A tryptophan sits in the opening strand of our target, a bacterial BrnT family toxin, offering a binder both a broad aromatic ring and a stretch of backbone to pair with.

Here is the target: MNFEWNELKDQRNYKKHGIFFAEAATALFDPHAIQIPDHDSDSSEERFIALGYSIKSRLLIVVYTIRTYVGKEEVYRIISARKATKTEQKQYEK

And here is our starting minibinder, 86 residues long: QLKYSFLKILFAGNLLIVIARSKDGNTVAAIIPPLEEKSKLTKEIENGFSSYQTIEEVKEDLEYVKEKYPEAYEKIKENGFLDYLQ

A model of the two together, with the target as the first chain:
Amino acid sequence: MNFEWNELKDQRNYKKHGIFFAEAATALFDPHAIQIPDHDSDSSEERFIALGYSIKSRLLIVVYTIRTYVGKEEVYRIISARKATKTEQKQYEK
Amino acid sequence: QLKYSFLKILFAGNLLIVIARSKDGNTVAAIIPPLEEKSKLTKEIENGFSSYQTIEEVKEDLEYVKEKYPEAYEKIKENGFLDYLQ
């Protein structure tokens, strides 16, 4: 899977949430990762929300978009990432 | 052509993670799905996301990937990551 992100957003996300986007990307490889409804009405690009365990064994909420470049595989663009809440953890465990 | 200013190779569990940084302020990464066998060069993802490698360290890791995981090496090549070594 191919990923991309803005470097400054990655640094800000780490400062705010303690999560690097490279770790967040590994959460999409959780075989039990689930999709959560996206309620963002202000986006011009469709957003996806994944709830999954990262390679560091942390349950994360990862917000991303999917971009397609001519003649290339899909690229997952990471927008934000944070640790799951208690309610979200119960949703994963259902 | 955008030229990468940074290339890093991580072996984390059964994932191969290649991270490249471009001049336009974007980071690109390839995460290559489970290797058939766990890598002998497995490295924990603790501080590795913020560290750098020298060009020589990257070349050594790429030679290892080319020998042991040729399909993964082809994915690295297809992504244009080898241009960093120019």

Every structure and effect we discuss is a computed prediction, plausible but unconfirmed by measurement.

At the outset, the binder's third strand pairs with that tryptophan, Trp5, and with the target's Phe3 and Met1. Other binder side chains rest against the target's helix from Ala22 to Phe29. Each trial makes replacements in the best binder so far, which we call the incumbent.

## Trial 1

We begin with isoleucine in place of Val28, which brushes the target's Phe3 and Glu4, and valine in place of Ile45, which grazes its Ile55. The short version: binding is predicted to be worse. The variant has no reliable placement on the target, and such faint contacts do not explain the loss.

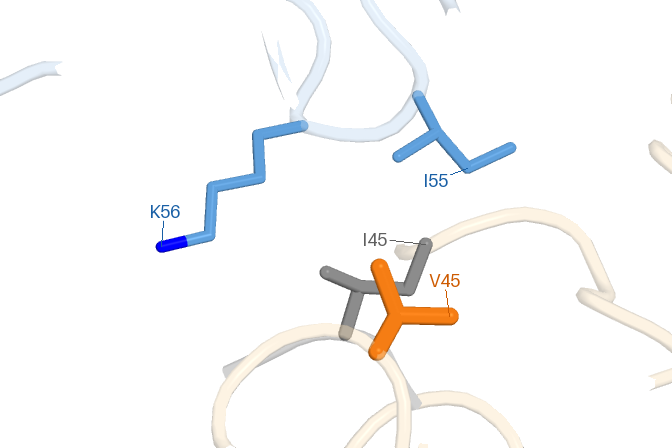
Valine in place of Ile45 near the target's Ile55 and Lys56, with the old side chain gray, the new one orange and target residues blue. In every panel, a dashed line is a polar contact in that particular model; the text follows the consensus of the predictions, so the two can differ.

## Trial 2

Next come isoleucine in place of Ala29 and histidine in place of Phe49. The alanine pairs with the target's Phe3 backbone and lies against its Trp5; the phenylalanine covers its Ala22 and Glu23. Carrying both, the binder is predicted to be greatly impaired relative to the incumbent. No dependable pose emerges. A branched side chain may crowd the tryptophan, though the histidine could contribute too.

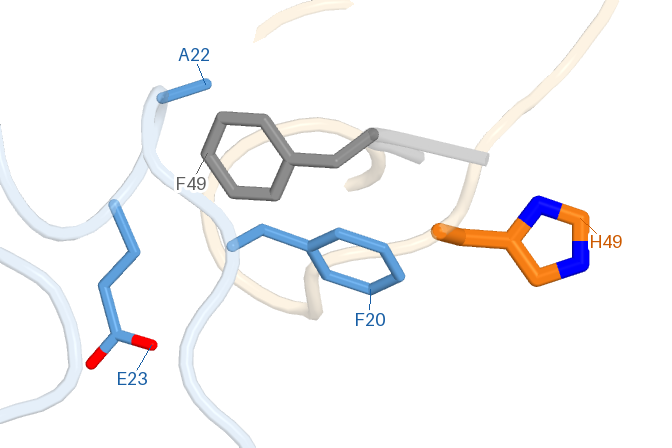
Histidine in place of Phe49, overlaid on the earlier pose, with the target's Phe20, Ala22 and Glu23.

## Trial 3

Now take glutamine in place of Gly25 and leucine in place of Ile31. The glycine bonds to the target's Glu7 backbone, while the isoleucine pairs with its Met1 and nestles among its Phe3, Ala25, Thr26 and Phe29. Bearing these replacements, the binder is expected to bind less strongly. Its position becomes uncertain. Perhaps the loop needs glycine's flexibility, or the strand prefers isoleucine's shape.

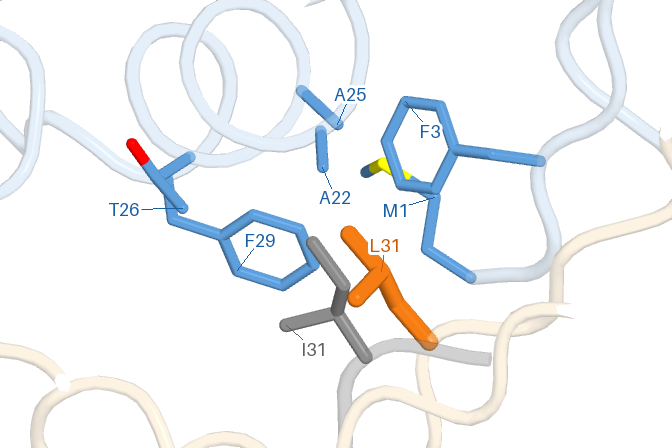
Leucine in place of Ile31, with the target's Met1, Phe3, Ala25, Thr26 and Phe29.

## Trial 4

Here we have aspartate in place of Asn26 and glutamate in place of Asn79. These asparagines hydrogen-bond to the target's Arg77 and Asn2, respectively. The modelled effect on binding: probable impairment. We have no trustworthy new contacts to inspect, but added negative charge may be unwelcome near the target's Glu4 and Glu7.

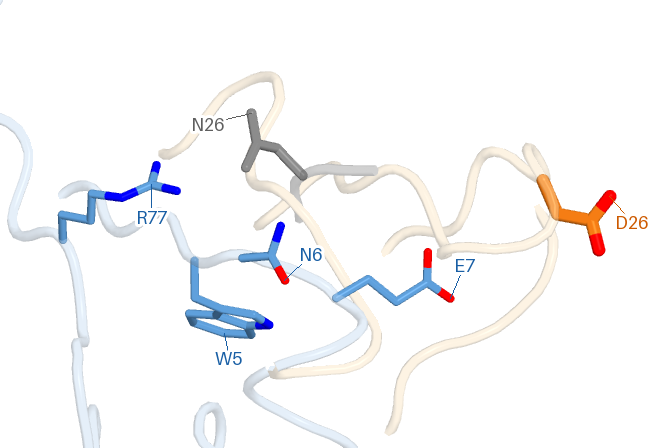
Aspartate in place of Asn26, overlaid on the earlier pose, with the target's Trp5, Asn6, Glu7 and Arg77.

## Trial 5

Consider leucine in place of Ile17, which skims the target's Thr26, and phenylalanine in place of Glu46, which just reaches its Lys56. In short, binding is expected to be worse. The pose is unresolved. Losing an acid near a lysine could matter, as could reshaping the binder's second strand.

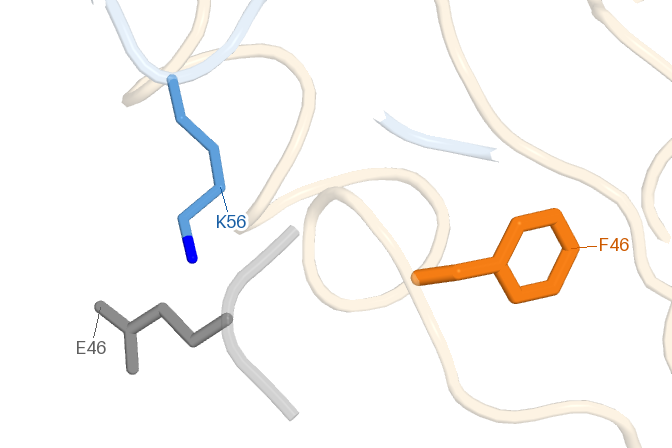
Phenylalanine in place of Glu46, overlaid on the earlier pose, with the target's Lys56.

## Trial 6

Leucine in place of Ile31 returns, at the patch around the target's Phe3 and Phe29, now with lysine in place of Ser50, which lightly touches its Phe20. With this pair, modelled binding falls below the incumbent's. Again the binder cannot be placed with confidence. Two losses sharing the leucine cast suspicion on it, although neither isolates it.

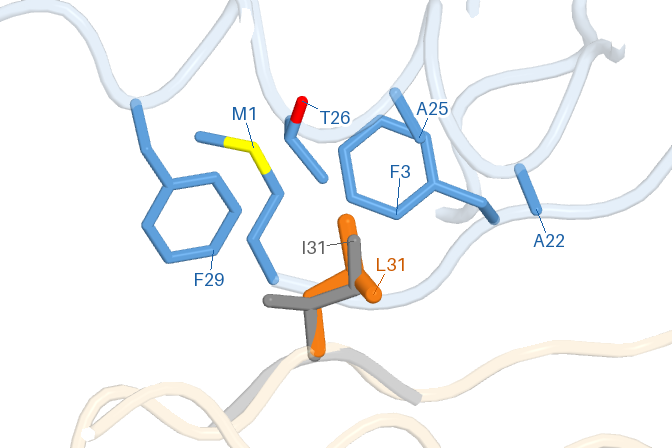
Leucine in place of Ile31 among the target's Met1, Phe3, Ala22, Ala25, Thr26 and Phe29.

## Trial 7

Still on the starting design, we have glutamate in place of Pro33, which grazes the target's Phe29, and proline in place of Ser39, a loop residue with no lasting target contact. So altered, the binder is predicted to bind far more strongly, and it becomes the incumbent.

Glu33 hydrogen-bonds to the target's Met1 backbone, while Pro39 stays off the interface. Notice that the strand pairing slips by one residue. The binder's Asn26 takes over from Gly25 opposite the target's Glu7, also bonding to its Asn6, and Val28 takes over from Thr27 opposite its Trp5. The binder's Ala30 now pairs with the target's Phe3. Proline lacks a backbone amide hydrogen, so removing it may free the strand to pair better, though we cannot divide the credit between the replacements.

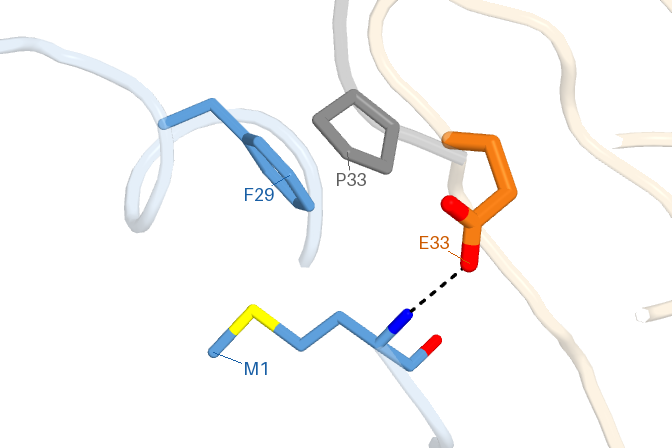
Glutamate in place of Pro33, with the target's Met1 and Phe29.

## Trial 8

Next are tyrosine in place of Arg21, which forms a salt bridge with the target's Glu7, and phenylalanine in place of Ala30, which pairs with its Phe3 and rests on its Trp5. For predicted binding, that means severe impairment. No convincing pose remains. Tyrosine cannot supply the positive charge, and phenylalanine may be too large beside the tryptophan.

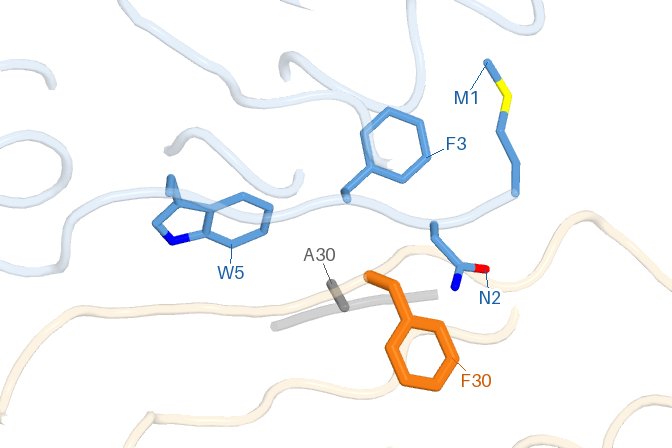
Phenylalanine in place of Ala30, overlaid on the earlier pose, with the target's Met1, Asn2, Phe3 and Trp5.

## Trial 9

This trial puts glutamate in place of the binder's own Ile55, a helix residue without steady target contact, and glutamate in place of Asn79, which bonds to the target's Asn2. The short version: binding is predicted to weaken. Glu79 keeps that bond and Glu55 gains no contact, but the binder's Asn26 loses its bond to the target's Asn6. The cost may be indirect, perhaps from charge unsettling the binder's helices.

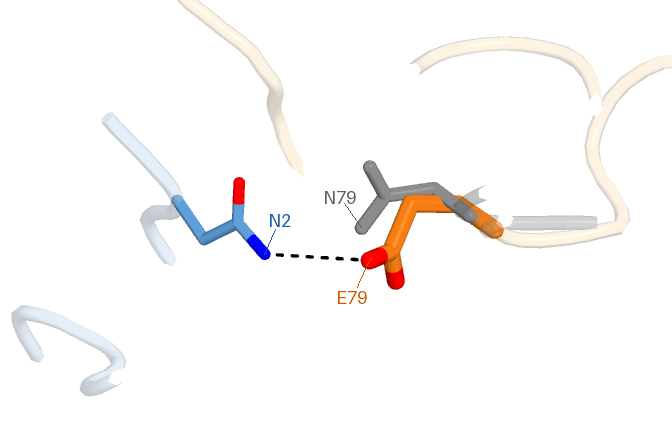
Glutamate in place of Asn79, with the target's Asn2.

## Trial 10

Now we see tyrosine in place of Ile31, which since the slip leans on the target's Asn2, and valine in place of Ile45, which brushes its Ile55 and Lys56. Carrying these, the binder is computed to be impaired against the incumbent. Tyr31 only skims the target's Met1 and Asn2, and Val45 loses touch. The binder's Glu33 and Asn79 also lose their hydrogen bonds, suggesting that the ring disturbs this end of the pairing.

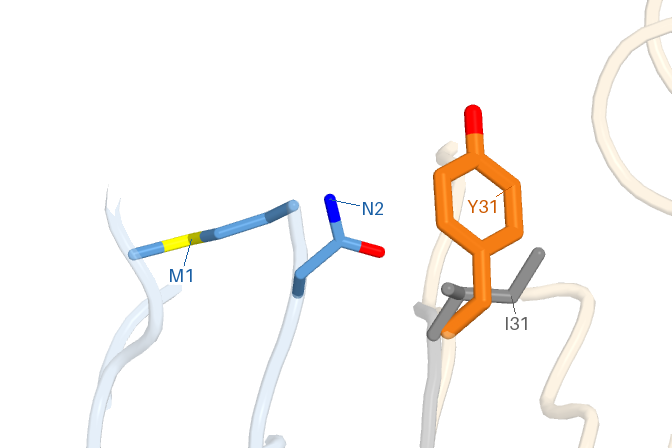
Tyrosine in place of Ile31, with the target's Met1 and Asn2.

## Trial 11

Take valine in place of Leu15, which lies against the target's Thr26, Phe29 and Ile55, and serine in place of Asn79, the partner of its Asn2. Bearing both, the binder is expected to bind much less strongly. Its placement is unreliable. Both new side chains are shorter and may fail to reach their partners.

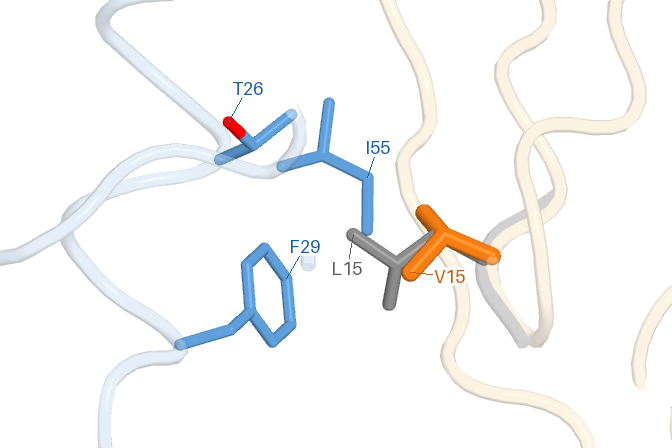
Valine in place of Leu15, with the target's Thr26, Phe29 and Ile55.

## Trial 12

Here come arginine in place of Phe6, which has no regular target contact, and aspartate in place of Phe49, which covers the target's Ala22 and Glu23. The computed effect on binding: probable improvement, and both carry forward.

Neither new residue holds a target contact, and the binder's Arg21 stops packing against the target's Glu7, so the contacts offer no clear explanation. We do find the binder's Ile45 now lying on the target's Ala22 and Glu23, which hints at a rearranged loop.

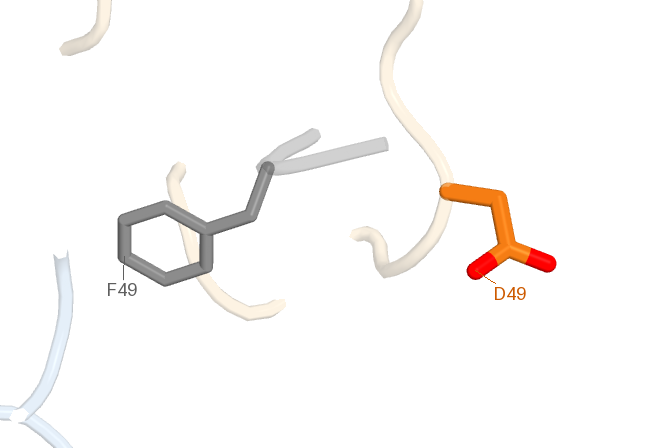
Aspartate in place of Phe49, with the old binder overlaid on the new pose and no target residue near enough to draw.

## Trial 13

We move to valine in place of Ile31, now only grazing the target's Met1 and Asn2, and lysine in place of Ile45, on its Ala22 and Glu23. Briefly put, predicted binding is worse. Val31 keeps the same faint contacts, whereas Lys45 holds none. Lost nonpolar cover on the target's helix seems the likelier cause.

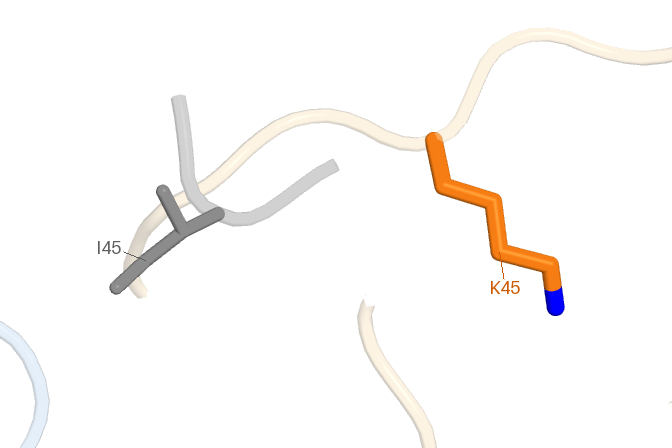
Lysine in place of Ile45, with the old binder overlaid on the new pose and no target residue within drawing range.

## Trial 14

Consider tryptophan in place of Ala30, which meets the target's Phe3 and Trp5, and asparagine in place of Lys75, which lies off the interface. With these, predicted binding drops far below the incumbent's. Trp30 loses the backbone pairing and merely brushes the target's Asn2. The binder's Glu33 and Asn79 lose their hydrogen bonds, and its Ile32 leaves the target's Ala25. As with phenylalanine earlier, bulk here probably pries the strands apart.

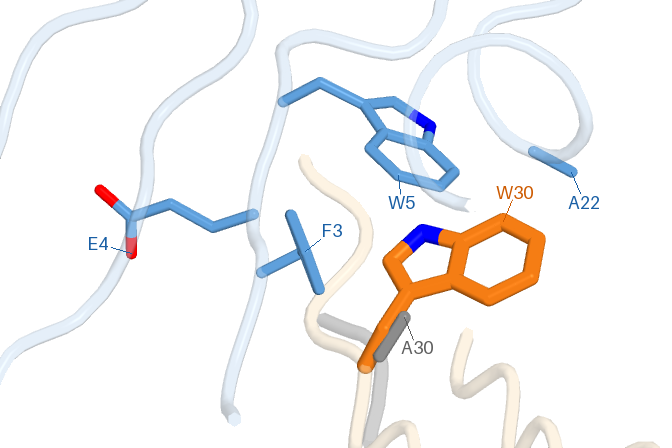
Tryptophan in place of Ala30, with the target's Phe3, Glu4, Trp5 and Ala22.

## Trial 15

Next we have glutamine in place of Asn26 and serine in place of Ile32. The asparagine pairs with the target's Glu7 backbone; the isoleucine pairs with its Met1 and presses against its Phe3, Ala25 and Phe29. So changed, the binder is predicted to bind far less strongly. No credible pose is found. Small, polar serine presumably covers those aromatic rings poorly, though the glutamine may share responsibility.

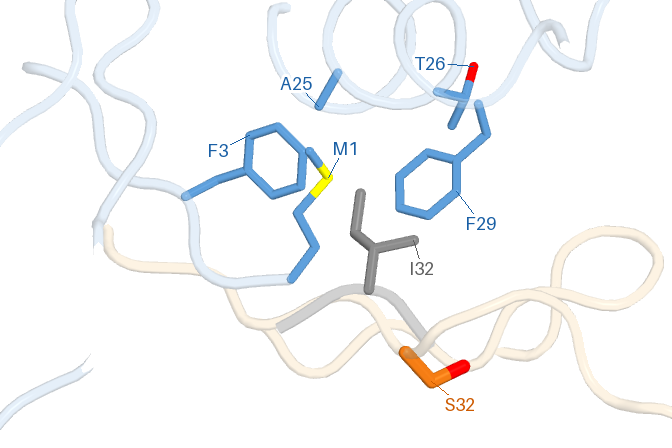
Serine in place of Ile32, overlaid on the earlier pose, with the target's Met1, Phe3, Ala25 and Phe29.

## Trial 16

Now come methionine in place of Leu15, which meets the target's Thr26, Phe29 and Ile55, and isoleucine in place of Thr27, which skims its Glu4 and Trp5. The predicted effect on this target: probable impairment. Met15 keeps the same partners and Ile27 grazes the tryptophan, but the binder's Ile45 slips off the target's Ala22. Flexible methionine may fit less snugly, although these modest changes settle little.

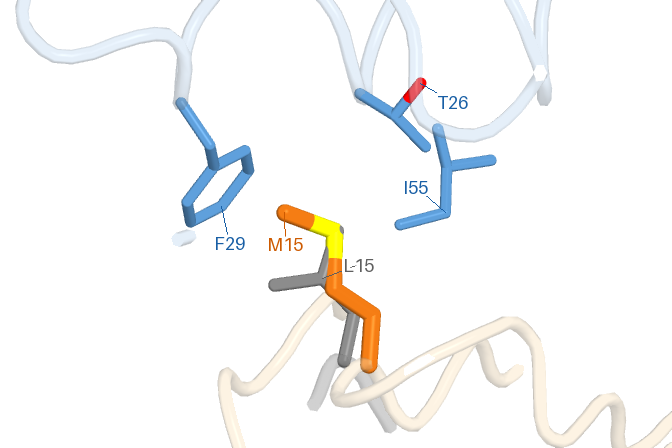
Methionine in place of Leu15, with the target's Thr26, Phe29 and Ile55.

## Trial 17

This trial combines glycine in place of Ala12, which touches the target's Ile55, with serine in place of Ile32, on its Phe3, Ala25 and Phe29. The short version: binding is expected to be much worse. The pose is again uncertain. Both replacements remove nonpolar surface, and a second large loss with Ser32 points toward that position.

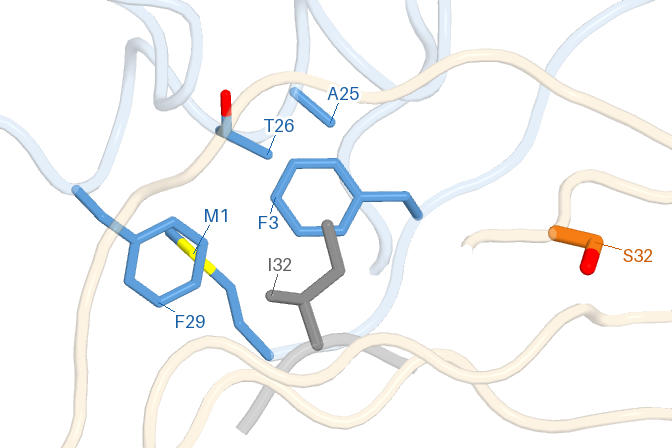
Serine in place of Ile32, overlaid on the earlier pose, near the target's Met1, Phe3, Ala25, Thr26 and Phe29.

## Trial 18

At the same positions, take tyrosine in place of Ala12, beside the target's Ile55, and asparagine in place of Ile32, on its aromatic patch. Carrying these, the binder is modelled as greatly impaired relative to the incumbent.

Tyr12 keeps its contact. Asn32 retains the backbone bond and both phenylalanines but loses the target's Ala25. The binder's Glu33 bond and Ile45 packing also disappear. A polar amide probably pays a price for shedding water against this patch, even when it reaches the same rings.

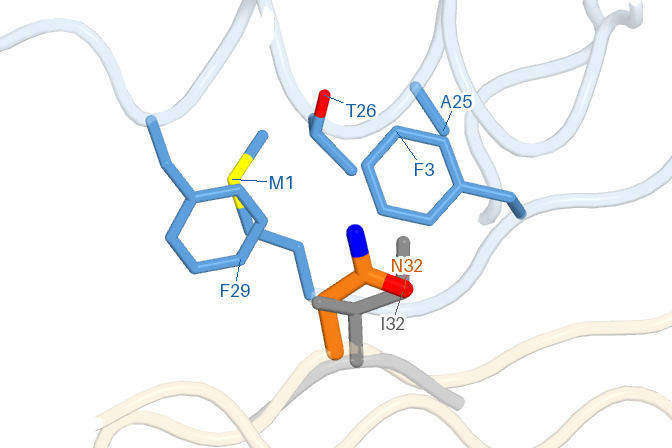
Asparagine in place of Ile32, with the target's Met1, Phe3, Ala25 and Phe29.

## Trial 19

Here we have leucine in place of Asn47, in a loop, and isoleucine in place of Val65, in a helix. Neither original residue holds a target contact. Bearing both, the binder is expected to bind more strongly, and it becomes the incumbent.

Leu47 settles on the target's Ala22, Glu23 and Lys56, taking over the first two from the binder's Ile45. Ile65 stays off the interface. The leucine plausibly helps by spanning the target's helix and loop, although we never see it tested alone.

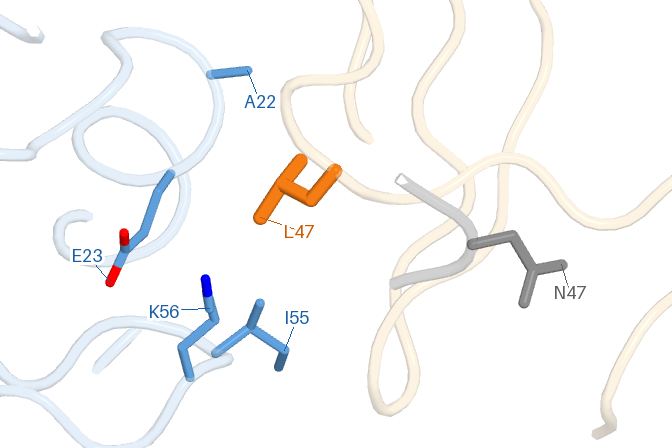
Leucine in place of Asn47, with the old binder overlaid on the new pose, beside the target's Ala22, Glu23, Ile55 and Lys56.

## What the target wants

Our best design carries Arg6, Glu33, Pro39, Leu47, Asp49 and Ile65. It is predicted to bind far better than the start, with a confidently modelled interface.

Its sequence is: QLKYSRLKILFAGNLLIVIARSKDGNTVAAIIEPLEEKPKLTKEIELGDSSYQTIEEVKEDLEYIKEKYPEAYEKIKENGFLDYLQ

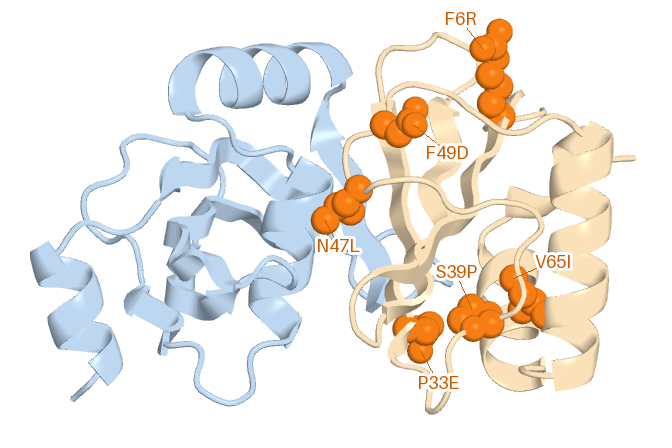
The whole final complex, with the target pale blue, the binder pale orange and side chains that differ from the start as orange spheres.

Because replacements always came in pairs, lessons about single positions remain inferences. The predictions favor a continuous backbone pairing, with the binder's Asn26, Val28, Ala30 and Ile32 opposite the target's Glu7, Trp5, Phe3 and Met1. Polar side chains secure its ends: the binder's Arg21 reaches the target's Glu7, while Glu33 and Asn79 bond to the target's Met1 and Asn2.

Beside that pairing, they favor aliphatic side chains on the binder: Ile32 on the target's Phe3 and Phe29, Leu15 on its Thr26, Phe29 and Ile55, and Leu47 across its Ala22, Glu23 and Lys56. They argue against a polar residue at binder position 32, a shorter or more flexible one at 15, and probably proline at 33. And at position 30, against the target's tryptophan, they favor little alanine over a bulky aromatic ring.